The target was pyrroline-5-carboxylate reductase from Osteoglossocephalai, possibly just one domain of it: MGHRSVARHPKAGPQEGAVLKALLAPCGLVEEGPEVWIDTHTGLSGSGVAFVYLFAEALAEGAVKMGMPTAVAQRIAAQTILGAGRLLRDSGRHPAQLRSDVCTPGGTTIYGLHALELGGLRAAAMGAVEAATERAREMGRK

The starting design was a 64-residue minibinder: SEKEKRILKEYADFILEIIIEMAENGKEPPKFFKGFLVTIDLTAETFEKLKKIYERLKKRLEKQ

The binder's two helices lay against a greasy patch of the target around Leu20, Leu23, Leu24 and Cys27. Its second strand paired with the target's strand at Leu29 and Glu31, and nearby side chains reached the target helix bearing Trp37, Ile38 and His41. All structures and binding effects here were computed, not measured. Each mutant was built on the incumbent, the best design so far, and compared with it.

## Mutant 1: K27S/P30S

Neither the binder's Lys27, in a loop, nor Pro30, in its first strand, made lasting contact with the target. The K27S/P30S variant was predicted to be a better binder than the starting design and became the incumbent. Ser30 hydrogen-bonded to the target's His41 and touched Ser45, while Ser27 stayed clear. The new hydroxyl plausibly helped, although the swaps were not tested separately.

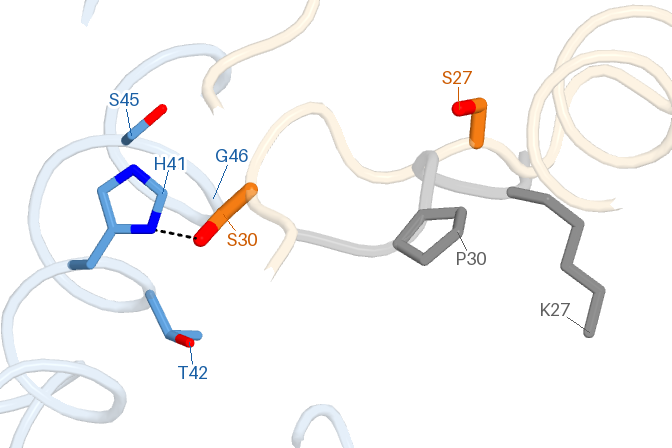
P30S and K27S near the target's His41, Thr42, Ser45 and Gly46, with the old binder laid onto the new pose, old side chains gray, new ones orange and target residues blue. The close-ups each come from a single predicted structure, whose polar contacts are dashed; a bond that most other predictions lack is treated as absent in the text.

## Mutant 2: K34R/D41Q

The binder's loop residue Lys34 had a salt bridge to the target's Glu16 and a backbone hydrogen bond to Ala12. Its Asp41, in another loop, bonded backbone to backbone with the target's Cys27. With K34R/D41Q, the modelled binder held on far less tightly. No reliable bound structure emerged to explain why. Longer side chains may have disturbed the loops, even though arginine keeps lysine's charge.

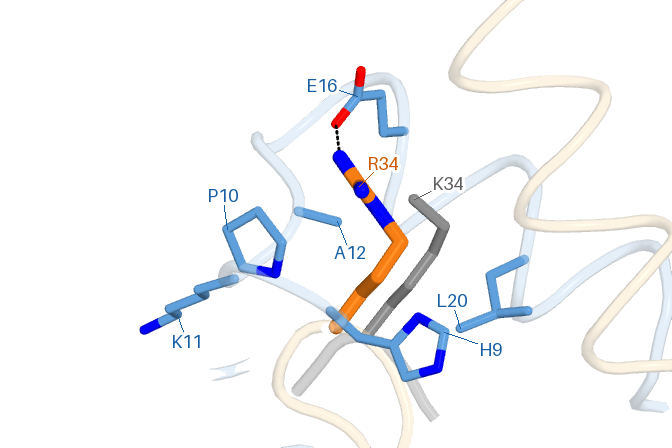
K34R near the target's His9, Ala12 and Glu16.

## Mutant 3: P29N/L37F

The binder's loop residue Pro29 rested on the target's Gly46 and Val49. Its Leu37, in the second strand, lay against the target's Trp37 and His41. With P29N/L37F engineered in, the target was predicted to find a tighter partner, and both swaps were kept. Asn29 hydrogen-bonded to the target's Ser45 and Gly46, while Phe37 additionally reached Gly33, Pro34 and Ile38. The broad ring probably filled this hollow better, though the asparagine may share the credit.

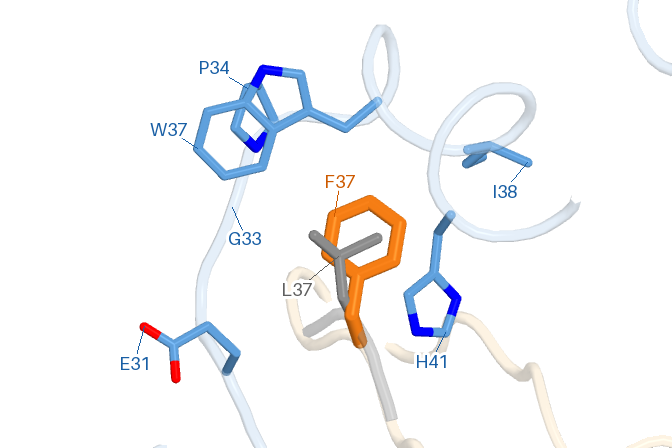
L37F among the target's Gly33, Pro34, Trp37, Ile38 and His41.

## Mutant 4: I7L/F36V

Ile7, in the binder's first helix, touched the target's Glu16. Phe36, in its second strand, covered the target's Gly17, Leu20, Lys21, Val30 and Glu32. The I7L/F36V variant was a worse predicted binder than the incumbent. Leu7 still met Glu16, but Val36 reached only Leu20 and Val30. Valine was probably too small for the space between the target's helix and strand.

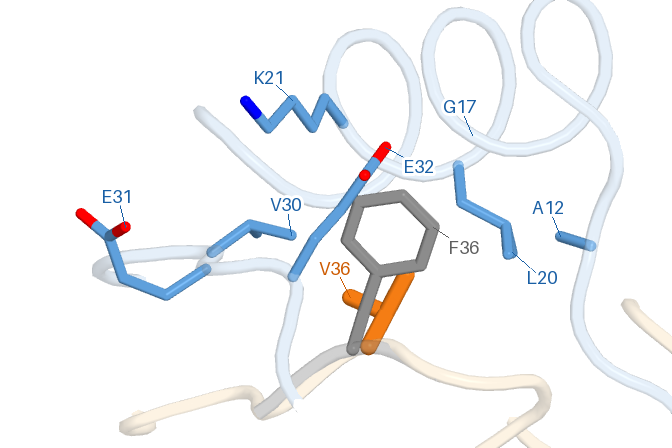
F36V beside the target's Gly17, Leu20, Lys21, Val30 and Glu32.

## Mutant 5: F14W/F32D/F37L

The binder's Phe14 leaned from the first helix onto the target's Leu24, its Phe32 from the first strand onto Glu35 and Ile38, and its Phe37 filled the hollow by Trp37. With F14W/F32D/F37L, predicted binding was much weaker. The complex could not be modelled with confidence. Losing two neighboring rings, and putting an acid near the target's Glu35, were plausible causes.

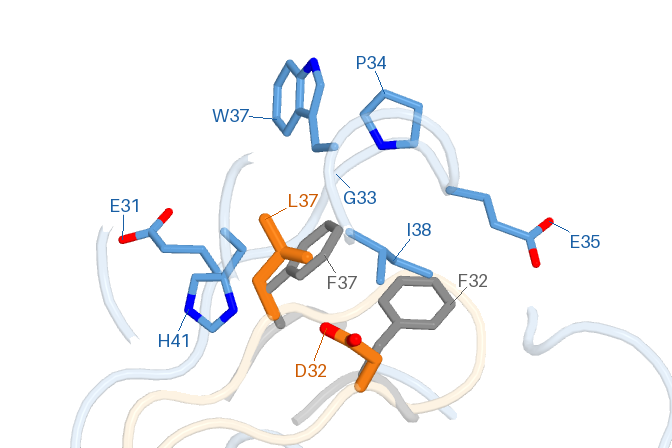
F37L and F32D near the target's Glu35, Trp37, Ile38 and His41.

## Mutant 6: N29G/F37I

The binder's Asn29 hydrogen-bonded to the target's Ser45 and Gly46, and its Phe37 spanned the surface from Gly33 to His41. With N29G/F37I built in, the target was expected to find a far looser partner. Gly29 lost those bonds, and Ile37 kept the strand pairing but no longer reached the target's Gly33 or Pro34. Both of Mutant 3's gains were gone, and glycine may also have slackened the loop.

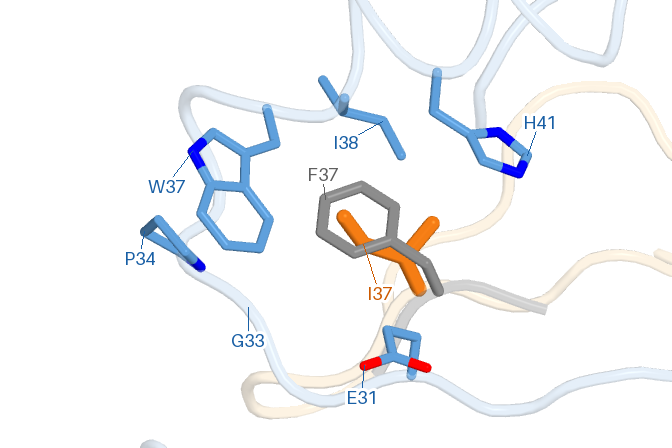
F37I beside the target's Pro34, Trp37, Ile38 and His41.

## Mutant 7: D41H/L50K

Two binder residues met the target's Cys27: Asp41 through its backbone, and Leu50, in the second helix, through its side chain. The D41H/L50K variant was computed to be a far worse binder than the incumbent. It gave no trustworthy pose. A charged lysine seems a poor cover for a nonpolar cysteine, but this was also another loss involving Asp41.

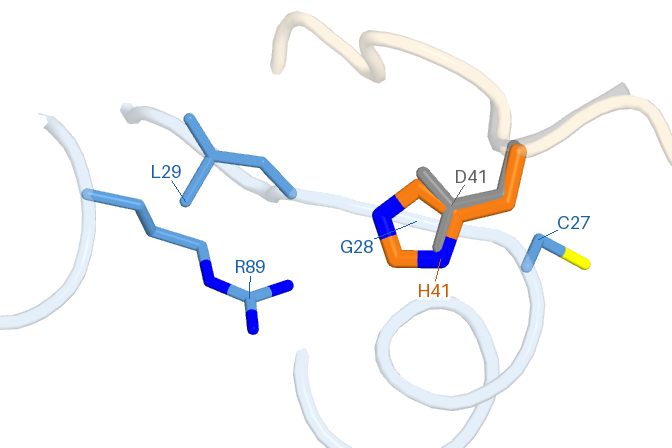
D41H near the target's Cys27, Gly28, Leu29 and Arg89.

## Mutant 8: Y11R/K31F/T46S

Tyr11, in the binder's first helix, hydrogen-bonded to the target's Glu16 and lay on Leu20 and Leu23. The binder's Lys31 only grazed the target's His41, and its Thr46 touched Cys27. With Y11R/K31F/T46S, the modelled binder held on more tightly, making it the new incumbent.

Arg11 lay along the target's Val19 and Leu23 without tyrosine's hydrogen bonds, while Phe31 and Ser46 touched much what their predecessors had. These contacts did not clearly explain the gain. Small adjustments elsewhere may have helped, as the binder's Leu42 now met the target's Val49, and its Phe36 met Ala12.

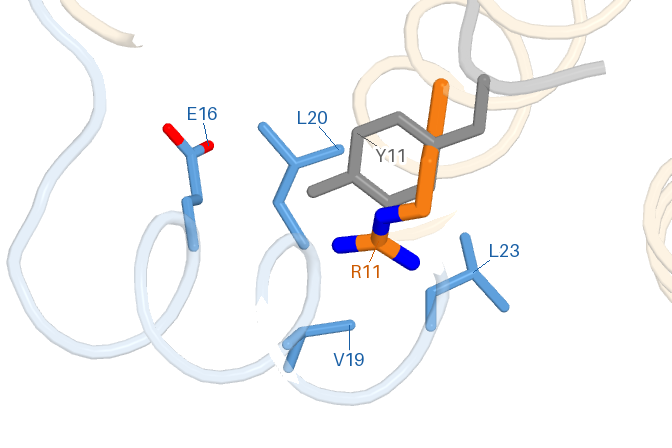
Y11R beside the target's Glu16, Val19, Leu20 and Leu23.

## Mutant 9: F31Q/R56P

The binder's Phe31 just brushed the target's His41, as its Arg56, in the second helix, did Leu23. With F31Q/R56P introduced, the target was predicted to find a much looser partner. No dependable complex resulted. Proline, which cannot donate a backbone hydrogen bond, may have broken the helix, though losing the ring could also have mattered.

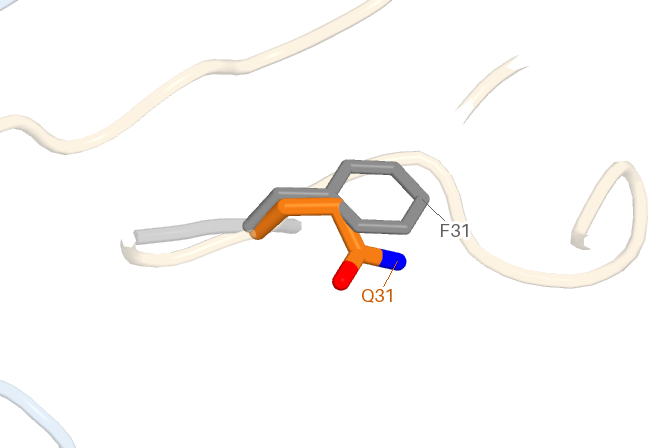
F31Q, with no target residue close enough to be drawn.

## Mutant 10: F37I/L42K/L50W

The binder's Phe37 sat by the target's Trp37, its loop residue Leu42 on Val49, and its Leu50 on Cys27. The F37I/L42K/L50W variant was a far worse predicted binder than the incumbent. Its placement on the target was too uncertain to read. A smaller side chain, an added charge and extra bulk could each have spoiled a nonpolar contact.

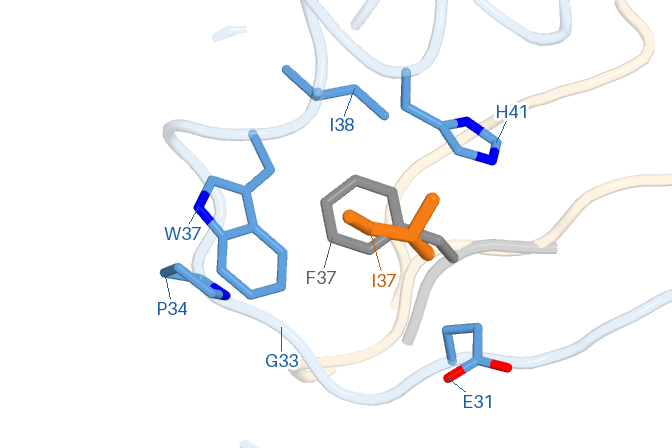
F37I near the target's Gly33, Pro34, Trp37, Ile38 and His41.

## Mutant 11: I15V/K49I/R56K

Ile15, in the binder's first helix, touched the target's Leu24. From the second helix, Lys49 lay across the target's Pro26 and Cys27, and Arg56 skimmed Leu23. With I15V/K49I/R56K, predicted binding was about as tight as before, so the incumbent stayed. Ile49 covered the same residues, suggesting that lysine's carbon chain mattered more there than its charge. Val15 and Lys56 made little or no contact, perhaps offset by a new salt bridge from the binder's Arg11 to the target's Glu16.

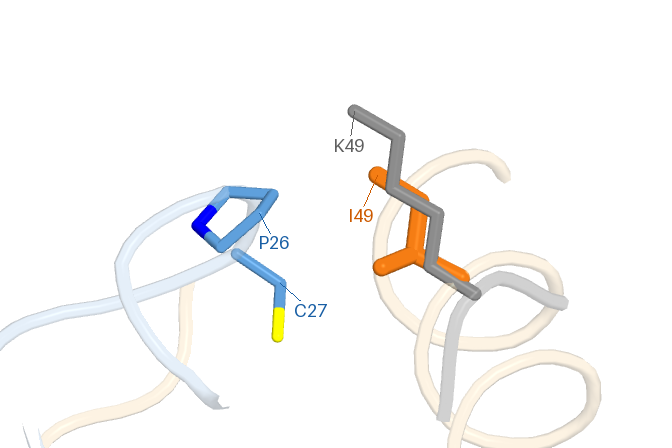
K49I against the target's Pro26 and Cys27.

## Mutant 12: F32Y/L42H

The binder's Phe32 rested on the target's Glu35 and Ile38, and its Leu42 on Val49. With F32Y/L42H in place, the target was expected to find a far looser partner. Tyr32 actually gained contacts, including a hydrogen bond to the backbone of the target's Gly33, but His42 lost touch with the target. The missing leucine was a plausible cause, although the binder's first helix also traded contacts.

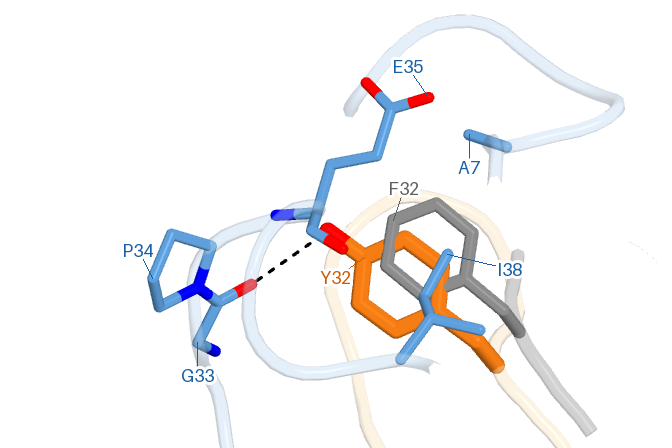
F32Y near the target's Ala7, Gly33, Pro34, Glu35 and Ile38.

## Mutant 13: F32D/K34E

The binder's Phe32 lay on the target's Glu35 and Ile38, while its Lys34 bonded to the backbone of Ala12. The F32D/K34E variant was modelled as a much worse binder than the incumbent. Asp32 hydrogen-bonded to the target's N-terminal stretch, from His3 to Val6, and Glu34 lost the Ala12 bond. Added acids probably suited a site lined by the target's Glu16, Glu32 and Glu35 poorly, despite the new bonds.

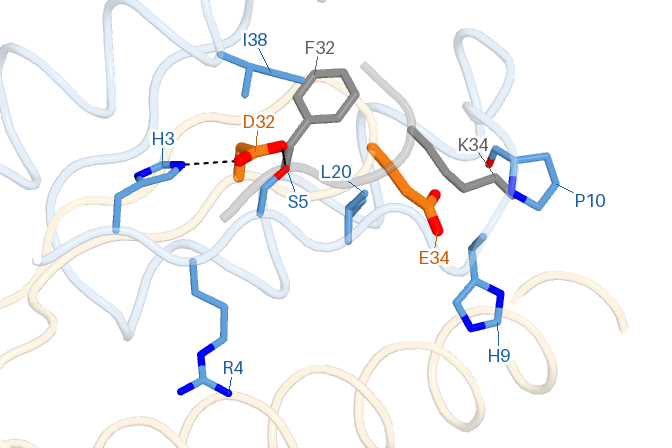
F32D and K34E near the target's His3, Arg4, Ser5, His9, Leu20 and Ile38.

## Mutant 14: F14M/F31G

The binder's Phe14 made only glancing contact with the target's Leu20 and Leu24, as did its Phe31 with His41. With F14M/F31G, the binder was predicted to hold on far less tightly. Met14 touched the target's Glu16, and the binder's Ser30 lost its hydrogen bonds to Ser45 and Gly46. A flexible glycine next door may have loosened that strand, or either ring may have supported the binder's own fold.

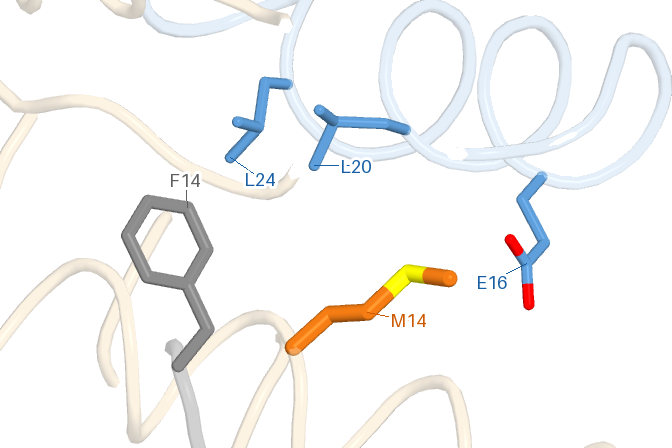
F14M near the target's Glu16, Leu20 and Leu24.

## Mutant 15: S30K/F32S/F37L

The binder's Ser30 hydrogen-bonded to the target's Ser45 and Gly46, while its Phe32 and Phe37 shared Ile38. With S30K/F32S/F37L engineered in, the target was predicted to find a looser partner. Lys30 bonded to the target's Thr42 instead, Ser32 lost Glu35, and Leu37 lost Gly33 and Pro34. Thinner packing probably contributed. The drop was milder than in Mutant 5, which shared F37L, so that swap alone seemed unlikely to explain the earlier loss.

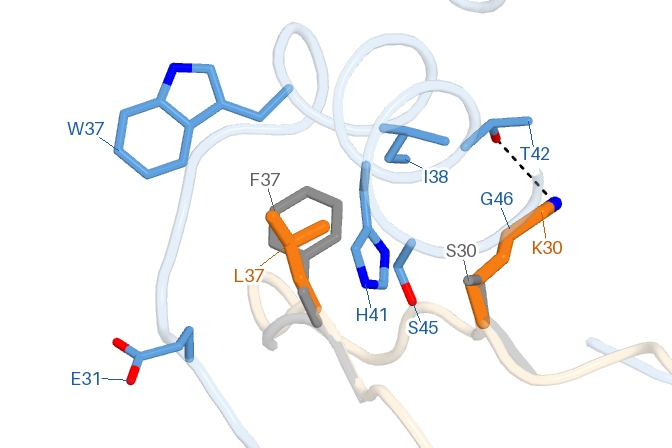
F37L and S30K near the target's Trp37, Ile38, His41, Thr42, Ser45 and Gly46.

## Mutant 16: I15F/F33Q

The binder's Ile15 touched the target's Leu24, and its Phe33, in the first strand, touched Leu20. The I15F/F33Q variant was a far worse computed binder than the incumbent. Phe15 spread over the target's Glu16, Val19, Leu20 and Leu23, while the binder's Arg11 lost its hold and Gln33 made no lasting contact. The larger ring may have displaced the first helix, and polar glutamine was probably a poor match for leucine.

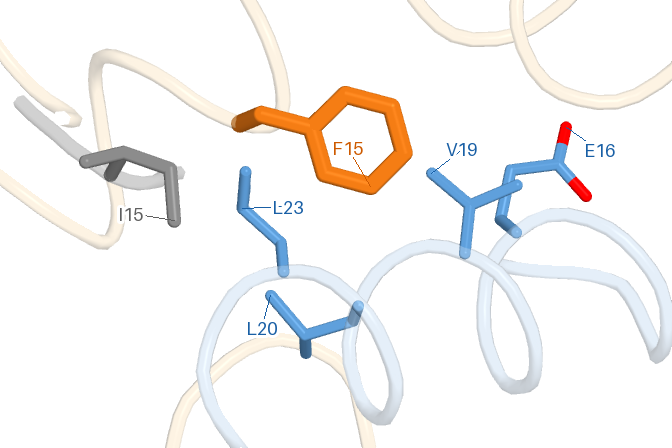
I15F near the target's Glu16, Val19, Leu20 and Leu23, with the old binder laid onto the new pose.

## Mutant 17: N29Y/F36M/D41N

The binder's Asn29 and Asp41 bonded to the backbone of the target's Ser45 and Cys27, respectively, and its Phe36 lay between Leu20 and Val30. With N29Y/F36M/D41N, predicted binding was much weaker. The binder shifted on the target, and both bonds disappeared. Met36 kept most of the ring's contacts, which made the two loop swaps the likelier causes.

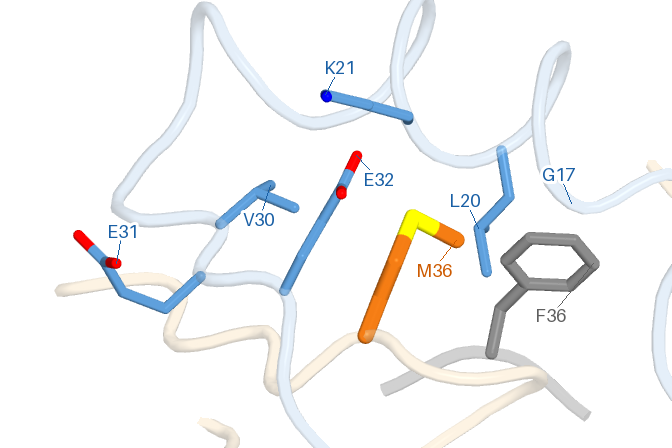
F36M near the target's Gly17, Leu20, Lys21, Val30 and Glu32, with the old binder laid onto the new pose.

## The final design

Mutant 8 was the best overall, carrying Y11R/K27S/P29N/P30S/K31F/L37F/T46S. It had a confidently modelled interface and was predicted to bind far better than the starting design.

Its sequence was: SEKEKRILKERADFILEIIIEMAENGSENSFFFKGFFVTIDLTAESFEKLKKIYERLKKRLEKQ

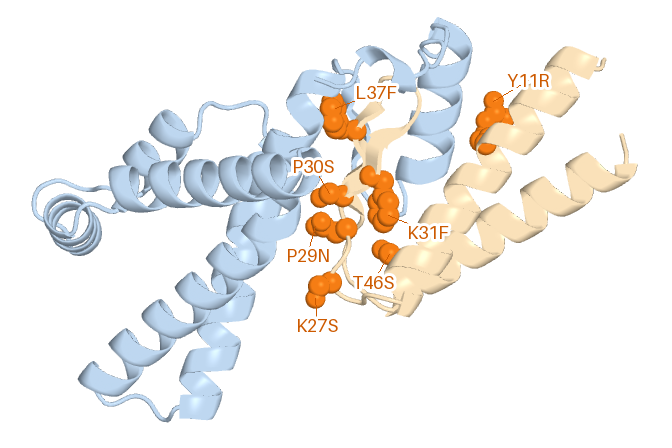
The whole final complex, with the target pale blue, the binder pale orange and side chains that differ from the start as orange spheres.

## What this target wants

Every swap came with others, so these preferences are inferences. The predictions favored a binder strand paired with the target's Leu29 and Glu31, with a phenylalanine on each face: Phe36 toward the target's Leu20 and Val30, and Phe37 toward Pro34, Trp37, Ile38 and His41. The binder's Phe32 and Phe33 extended this nonpolar cover, while its small polar Asn29 and Ser30 supplied hydrogen bonds around the target's Ser45 and Gly46.

They also favored keeping the binder's Lys34 and Asp41, whose backbones held the target's Ala12 and Cys27, and its Leu42 and Leu50, against Val49 and Cys27. Binder position 11 accepted tyrosine or arginine, and position 49 lysine or isoleucine.

The changes to avoid, by these predictions, were smaller side chains at binder positions 36 and 37, acids at 32 and 34, polar or charged replacements at 33, 42 and 50, glycine at 29 or 31, and proline in the second helix. Extra contacts at one position did not secure tighter predicted binding when established ones were lost elsewhere.